# Nanobody design against a HIT domain-containing protein

Target, a HIT domain-containing protein from an Actinomycetes bacterium: MLAREGEHVAKGDGFVAIRDINPQADVHLLVLPERHVDTFRDVSAFTPDESSRMLAFIADTARQAGLEDYRVIVNAGAGAGQTVFHLHWHILGWTGGDAPGMVGV

Starting nanobody (both chains numbered sequentially): QVQLQESGGGLVQAGGSLRLSCAASGTISGYYVWGWYRQAPGKQREWVAGILTGSGGSYADFVKGRFTISRDNAKNTVFLQMNSLKPEDTAVYYCNRPPIARSGRPEPWGKGTQVTVSS

Predicted structure:
């Protein structure tokens, strides 16, 4: 099923949460800043307030998706598997059983 | 299959301007960065500017203040207005729309459009 352009599960305070079109878990969401930041290495350019809001948005996104237990992953750089150079965080949840040890994101 | 077509390149004197166009033949869903890249001979392709779905434009440091990216949704086209061009801007310019997703891969690269800035 294709999501419409700009379809998101949450948006606010400069952040967006969306579904990953190639899910690797029962719930696979992405959180990203609307402003352009290439990688996690560049988060030092965030103000403390912006960093706090980003982390809160990630946690709120997981909660609103009904996840009590979940995994948060960020890939920093091509060698770690980052393929789109706009910072995004993976939120992964498993509703039908135990989480796997490793996931390919 | 969705394709992107770059146009608007050419030969221009240093200090001049060009406007590049990238027309898409179809739509993609979700969130993606529709943007411009460039590649000079013997160099790696580098990001120049882009628009995240629903957001304004973002720019690489080496073009800030000189280039402006914009999107016309009715024409399914993105533009790059390039002002104050320098010889080091000489490159083939490509557009692409990599989705924000696991292993988000862009559409196949097009032929690009040559920009040559003479001194």
């Amino acid at each position: 099923m294709l999501a419409r352009e700009g379809e998101h599960v949450a948006k606010g305070d400069g952040f967006v949460a969306i579904r990953d079109i190639n899910p690797q878990a029962d719930v696979h969401l992405l959180v990203l800043p609307e402003r352009h930041v290439d990688t996690f290495r560049d988060v030092s350019a965030f103000t403390p307030d912006e960093s706090s809001r980003m982390l809160a948005f990630i946690a709120d996104t997981a909660r609103q998706a009904g996840l009590e237990d979940y995994r948060v992953i960020v890939n920093a750089g091509a060698g770690a598997g980052q393929t789109v150079f706009h910072l995004h965080w993976h939120i992964l949840g498993w509703t039908g059983g135990d989480a796997p040890g490793m996931v390919g994101v | 299959q969705v394709q992107l077509q770059e146009s608007g390149g050419g030969l221009v004197q240093a200090g001049g301007s060009l406007r590049l166009s990238c027309a898409a033949s179809g739509t993609i869903s979700g969130y993606y960065v529709w943007g411009w890249y460039r590649q000079a001979p013997g160099k790696q392709r580098e990001w120049v500017a882009g628009i995240l779905t629903g957001s304004g434009g973002s720019y690489a440091d080496f073009v800030k203040g000189r280039f402006t990216i914009s999107r016309d949704n009715a024409k399914n086209t993105v533009f790059l207005q390039m002002n104050s061009l320098k010889p080091e801007d000489t490159a083939v310019y490509y557009c692409n729309r990599p989705p924000i997703a696991r292993s988000g891969r862009p559409e196949p690269w097009g032929k690009g459009t040559q920009v040559t800035v003479s001194s």

All binding outcomes here rest on predicted structures, so structures and outcomes alike were computed, not measured.

## 1. I100Q

The CDR3 mutation I100Q was predicted to impair binding severely. Binder I100 had rested against target I18, L32, H86 and H88, whereas the mutant could not be placed reliably on the target. A polar amide was probably a poor substitute in this partly hydrophobic patch. The starting nanobody remained the working design.

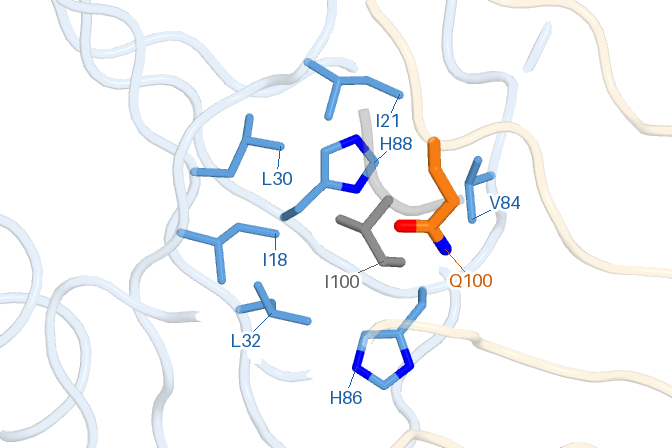
I100Q overlaid on the earlier pose near target I18, L32, H86 and H88, with the old side chain gray, the new one orange and target residues blue. In every panel, a dashed line is a polar contact in that particular model; the discussion ignores those that don't recur across predictions.

## 2. G54A

G54A, in CDR2, underperformed badly in silico and was dropped. The glycine had only grazed target K11, yet with alanine no dependable binding mode emerged. So faint a contact did not explain the result, though the loop may have needed a backbone shape that glycine adopts easily.

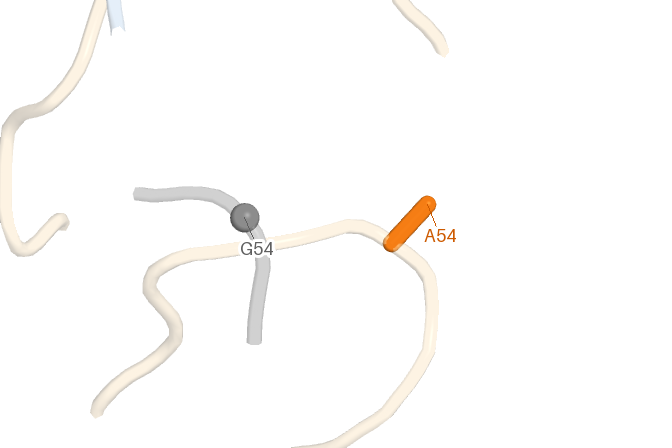
G54A overlaid on the earlier pose, with no target residue close enough to be drawn.

## 3. P98G/P99Q

Replacing both CDR3 prolines, P98G/P99Q, was predicted to improve binding, and this mutant became the working design. Binder position 98 gave up most of its contact with target V84, while position 99, previously just brushing V84, now leaned on target I21. Binder S55 gained a hydrogen bond to target E34, and binder P106 settled against target T83. In CDR1, S29 and G30 lost their links to target A3 and R4. A less rigid CDR3 may have seated more comfortably, but neither mutation could be credited alone.

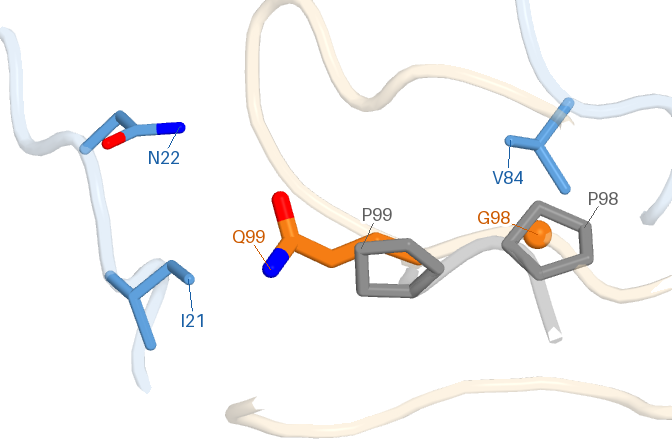
P98G/P99Q with target I21, N22 and V84.

## 4. Q99D/G104D

Q99D/G104D, both in CDR3, was predicted to be highly damaging and was not kept. Binder D99 did not hold glutamine's contact with target I21, and binder D104 lacked the backbone hydrogen bond that glycine had made to target T83. The nanobody shifted, gaining some contacts but losing others, including binder R102's backbone bond to target D20. Carboxylates are costly to shield from water, and neither found a charged partner here, which may have contributed.

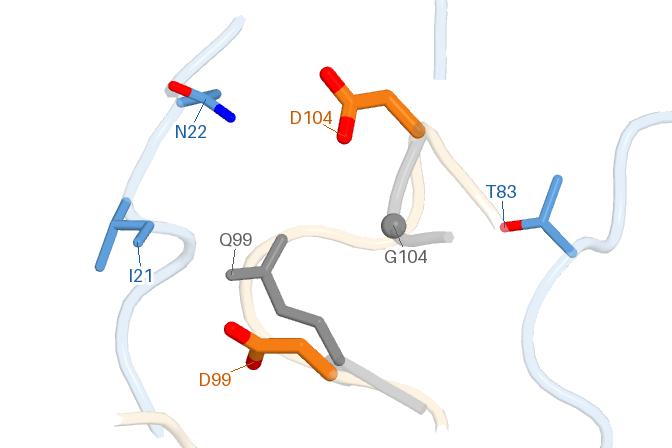
Q99D/G104D with target I21, N22 and T83.

## 5. Y31F/V33I

The CDR1 pair Y31F/V33I fell far below the working design in silico and was discarded. Binder F31 still lay against target G6 and I18 and reached V16, but lost both tyrosine's hydrogen bond and its packing with target H8. Binder I33 made firmer contact with target H86 than valine had, and binder G54 gained a backbone bond to target K11. The missing hydroxyl was a plausible cause, although the two mutations were not separated.

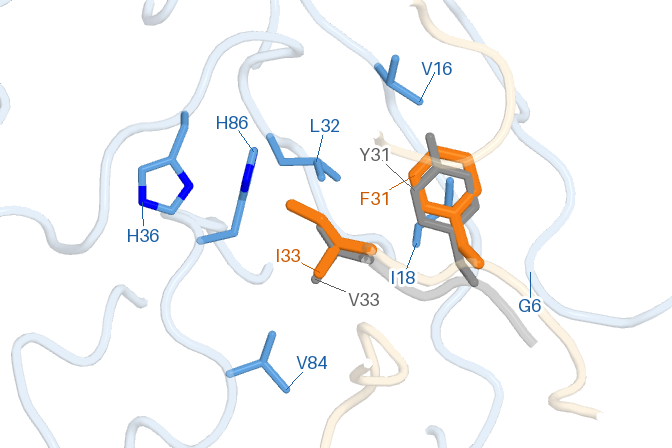
Y31F/V33I with target G6, V16, I18 and H86 among the surrounding residues.

## 6. S103G

S103G, in CDR3, was predicted to be advantageous and joined the working design. The serine had made only glancing contact with target T83, and the glycine had no lasting partner, so new contacts did not account for the gain. Glycine may have eased the turn between binder residues 102 and 104, both of which had bonded to the target through their backbones.

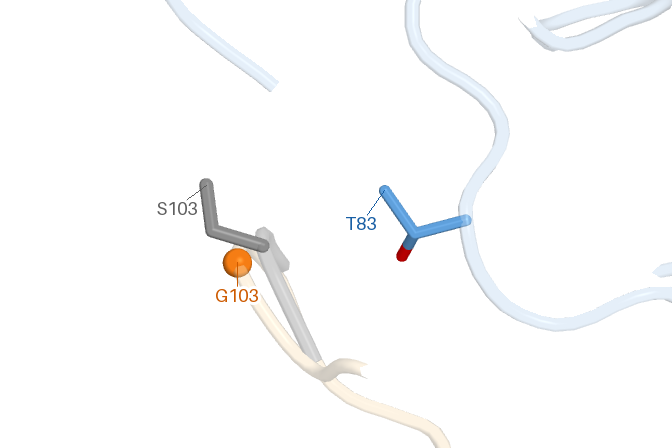
S103G beside target T83.

## 7. R102S/R105E

The CDR3 mutant R102S/R105E outperformed the working design in silico and replaced it. Binder R102 had stretched to target Q24 and V105 and hydrogen-bonded to the backbone of target G104. Serine surrendered those contacts, but kept the backbone bonds to target D20 and N22 and added a side-chain bond to D20. Binder R105 had only skimmed target T83 and V84, and E105 made no persistent contact. Binder T53 lost a backbone bond to target H8.

A short hydroxyl side chain can reinforce neighboring backbone bonds with little loss of freedom, which may have helped. The change in charge at binder position 105 could also have mattered.

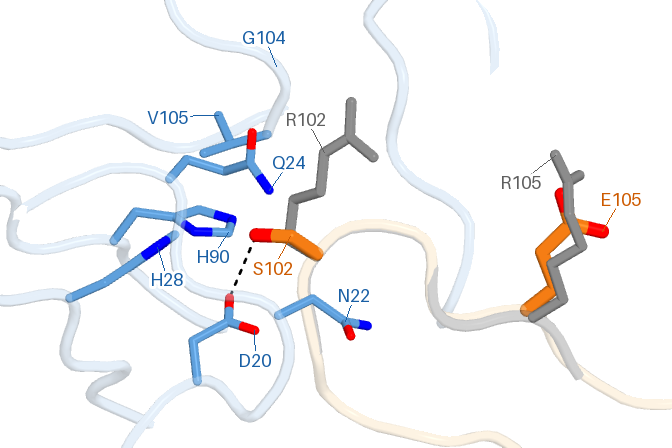
R102S/R105E with target D20, N22, Q24, G104 and V105 among the residues drawn.

## 8. G98T/S102R

G98T/S102R, in CDR3, was predicted to impair binding, leaving the working design unchanged. Binder T98 pressed more closely on target V84. The restored arginine reached target Q24, H28, G104 and V105, but lacked serine's side-chain bond to D20. Although CDR2 gained contacts, binder Y31 lost its hydrogen bond to target H8 and binder I100 left target H88. The added contacts apparently did not compensate for those losses.

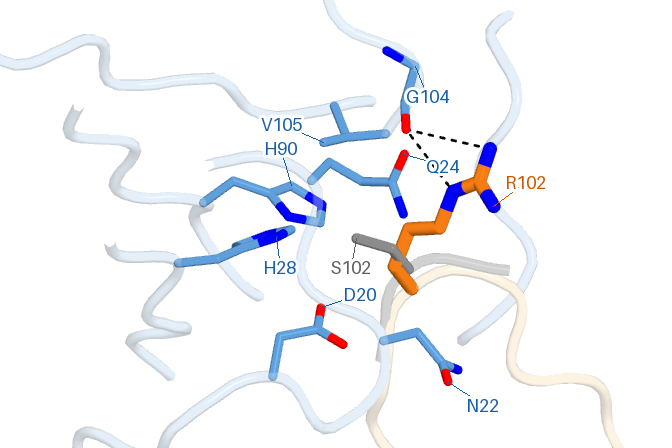
S102R with target D20, N22, Q24, H28 and V105 among the residues drawn.

## 9. G30K

A large loss of binding was predicted for G30K, in CDR1, and it was set aside. The glycine's backbone had hydrogen-bonded to target E5. Lysine lay against target I21 instead of pairing with that glutamate, and neighboring binder Y31 lost contact with target G6. Binder A101 also gained contact with I21. The long side chain seemed to disturb CDR1's close fit along the target's E5–G6 loop.

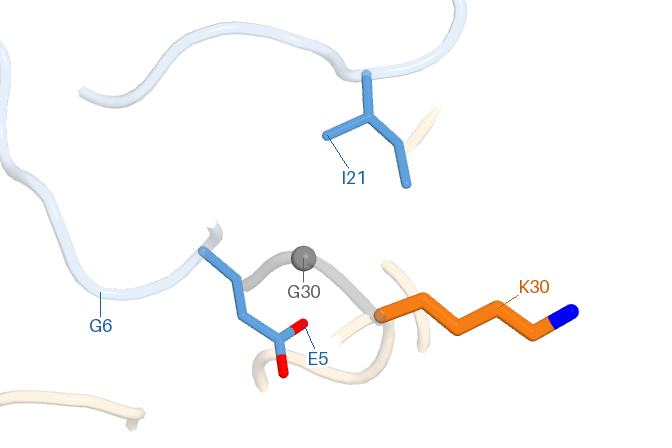
G30K with target E5, G6 and I21.

## 10. S58R/P106S

S58R/P106S, spanning CDR2 and CDR3, underperformed heavily in silico and was not carried forward. Binder S58 had lightly touched target E34 and H36, and binder P106 had rested on target T83. The mutant had no reliable placement, so its contacts could not be read. Crowding by arginine or loss of the proline ring could each have been responsible.

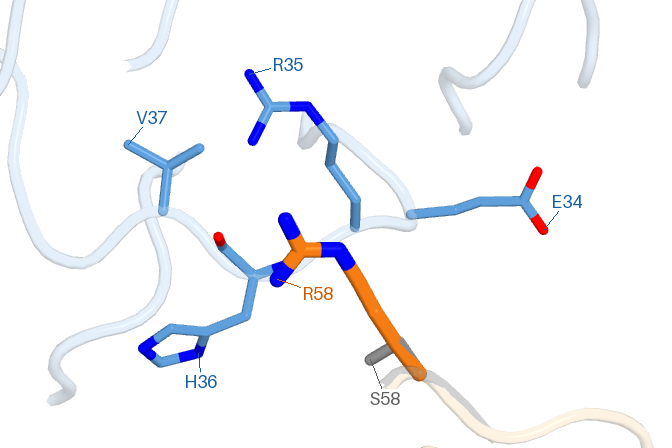
S58R overlaid on the earlier pose near target E34, R35, H36 and V37.

## 11. G54W/P106Y

Introducing aromatics in CDR2 and CDR3 with G54W/P106Y was predicted to be damaging, so the working design stood. Where glycine had scarcely met target H8 and K11, binder W54 lay against H8 and hydrogen-bonded to target G6 and K11. Binder Y106 exchanged proline's contact with target T83 for contact with V84 and a bond to the F85 backbone. These richer contacts did not explain the decline. They did suggest that position 54 had room for a side chain, so simple crowding was an unlikely explanation for G54A.

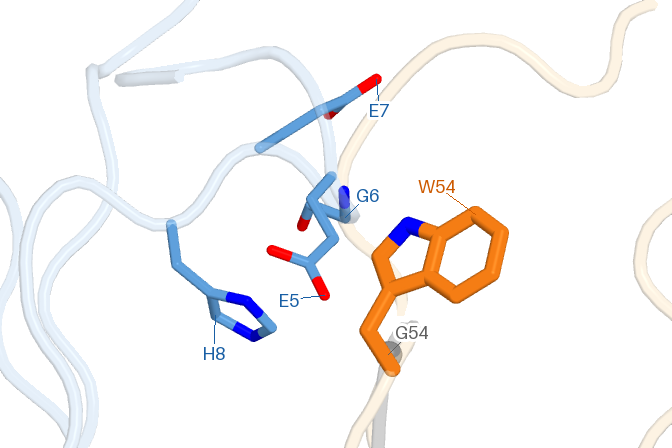
G54W with target E5, G6, E7 and H8.

## 12. Q99H

On its own, the CDR3 mutation Q99H was predicted to impair binding sharply, and it was rejected. In the working design, binder Q99 only brushed target I21, N22 and V84, and histidine likewise brushed I21 and V84. That small difference left the size of the drop unexplained.

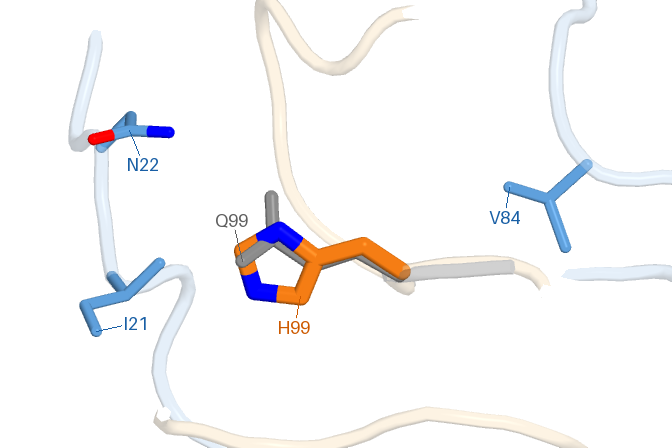
Q99H with target I21, N22 and V84.

## 13. S102E

S102E, in CDR3, was predicted to be strongly damaging, and serine was retained. Glutamate preserved the backbone bonds to target D20 and N22 and added packing with target N22, Q24 and V105, but lost the side-chain bond to D20. It probably suffered from putting a negative charge near that aspartate in place of a hydrogen-bond donor.

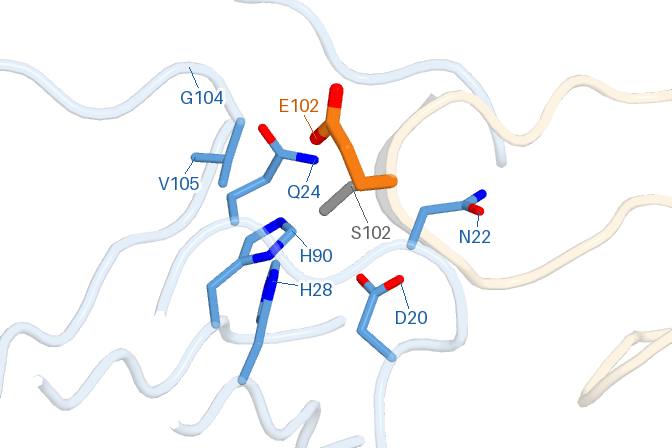
S102E with target D20, N22, Q24 and V105 among the residues drawn.

## 14. G54P/S102G

The CDR2 and CDR3 combination G54P/S102G greatly underperformed in silico and was abandoned. Binder P54 lost even glycine's faint contacts with target H8 and K11. Binder G102 kept the backbone bonds to target D20 and N22 but had no hydroxyl to offer D20. The nanobody moved, with binder T53 taking over from L52 at target E34 and binder G104 losing its bond to target T83. Either a stiffened CDR2 or the missing serine could have driven this.

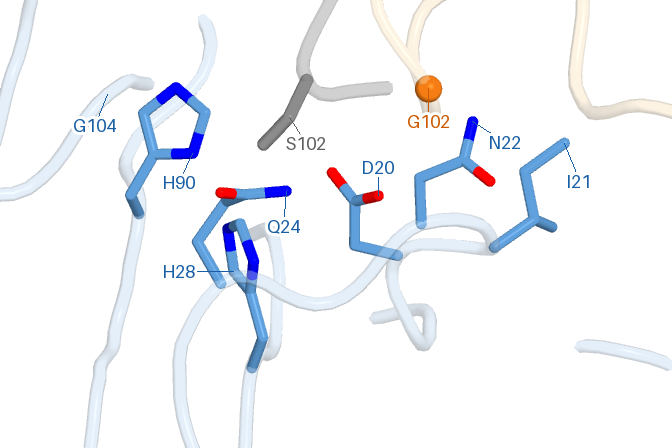
S102G with target D20, I21 and N22 among the residues drawn.

## 15. L52V/S102L

Predicted binding fell steeply with L52V/S102L, in CDR2 and CDR3, and neither mutation was kept. The shorter binder V52 still met target L32 and H86 but no longer reached E34. Binder L102 lost all of serine's hydrogen bonds and only grazed target N22, consistent with a nonpolar side chain being ill-suited to this polar loop. The nanobody also repositioned: its Y31 left target G6 and H8, while its Y32 engaged target I18, R19 and I21.

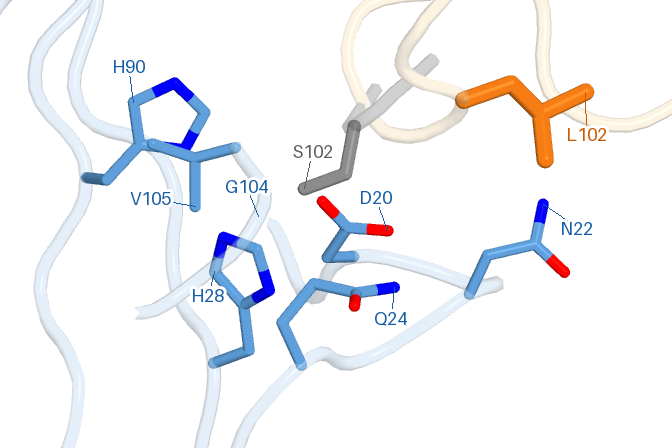
S102L with target D20, N22 and Q24 among the residues drawn.

## 16. Q99N/S102R

Q99N/S102R, within CDR3, underperformed the working design in silico and was not adopted. The shorter binder N99 retained only a light touch on target V84. This time binder R102 lay against target I21 without the bonds to D20 and N22, while binder A101 formed a backbone bond with I21 and binder V33 gained contact with target V84 and H86. Losing the D20 and N22 bonds was a likely cost, though arginine had kept their backbone component in other designs.

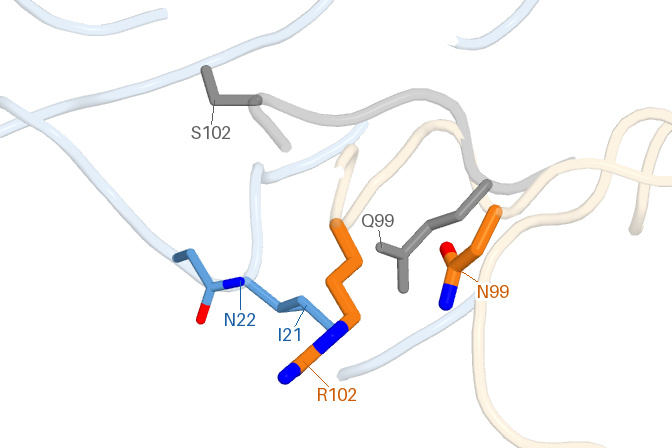
Q99N/S102R near target I21 and N22, with the old binder overlaid on the new pose.

## 17. I100Y/P106A

The CDR3 mutant I100Y/P106A was predicted to be very damaging and was dropped. Binder I100 had rested on target H88 in the working design, whereas tyrosine also reached target I18, L30, L32 and V84 and made a backbone bond with I21. However, binder A106 kept little of proline's contact with target T83, and binder G104 lost its bond to that residue. The bulky ring or the missing proline may have lifted this end of the loop.

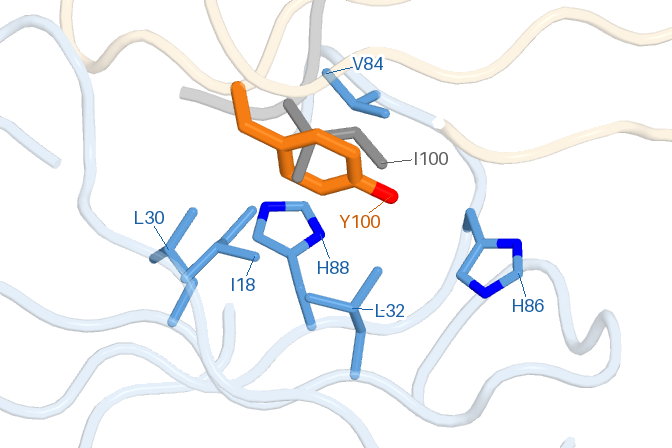
I100Y with target I18, L30, L32, V84, H86 and H88.

## The best design and what the target favored

The best design came from mutant 7 and carried P98G/P99Q/R102S/S103G/R105E, all in CDR3. It far outperformed the starting nanobody in silico, with a confidently predicted interface.

Final sequence: QVQLQESGGGLVQAGGSLRLSCAASGTISGYYVWGWYRQAPGKQREWVAGILTGSGGSYADFVKGRFTISRDNAKNTVFLQMNSLKPEDTAVYYCNRGQIASGGEPEPWGKGTQVTVSS

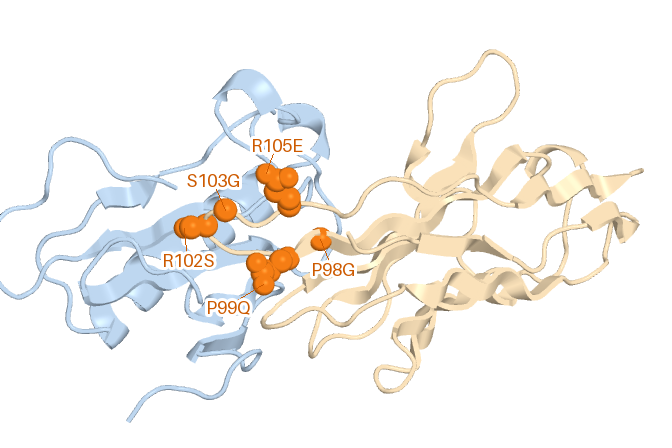
The whole final complex, with the target pale blue, the binder pale orange and side chains that differ from the start as orange spheres.

In CDR1, the predictions favored glycine at binder position 30, its backbone bonded to target E5, and tyrosine at 31, covering target G6, H8 and I18 and hydrogen-bonding to H8. Framework W47 held target H36. In CDR2, the favored design had leucine at 52 spanning target L32, E34 and H86, T53 against target G6, glycine at 54, and the S55 hydroxyl bonded to target E34.

In CDR3, the predictions favored a medium-sized aliphatic residue at binder position 100 against target H88, and serine at 102, bonded to target D20 and N22. Glycine was preferred at 103 and glutamine at 99, for reasons the contacts left unclear. Binder G104 and P106 held target T83, though both were only changed alongside other mutations.

The predictions argued against a polar amide at binder position 100, an acid at 102, lysine at 30 and replacing G54. They also gave little support to adding bulk for extra contacts: mutants with larger side chains repeatedly touched more of the target yet fared worse.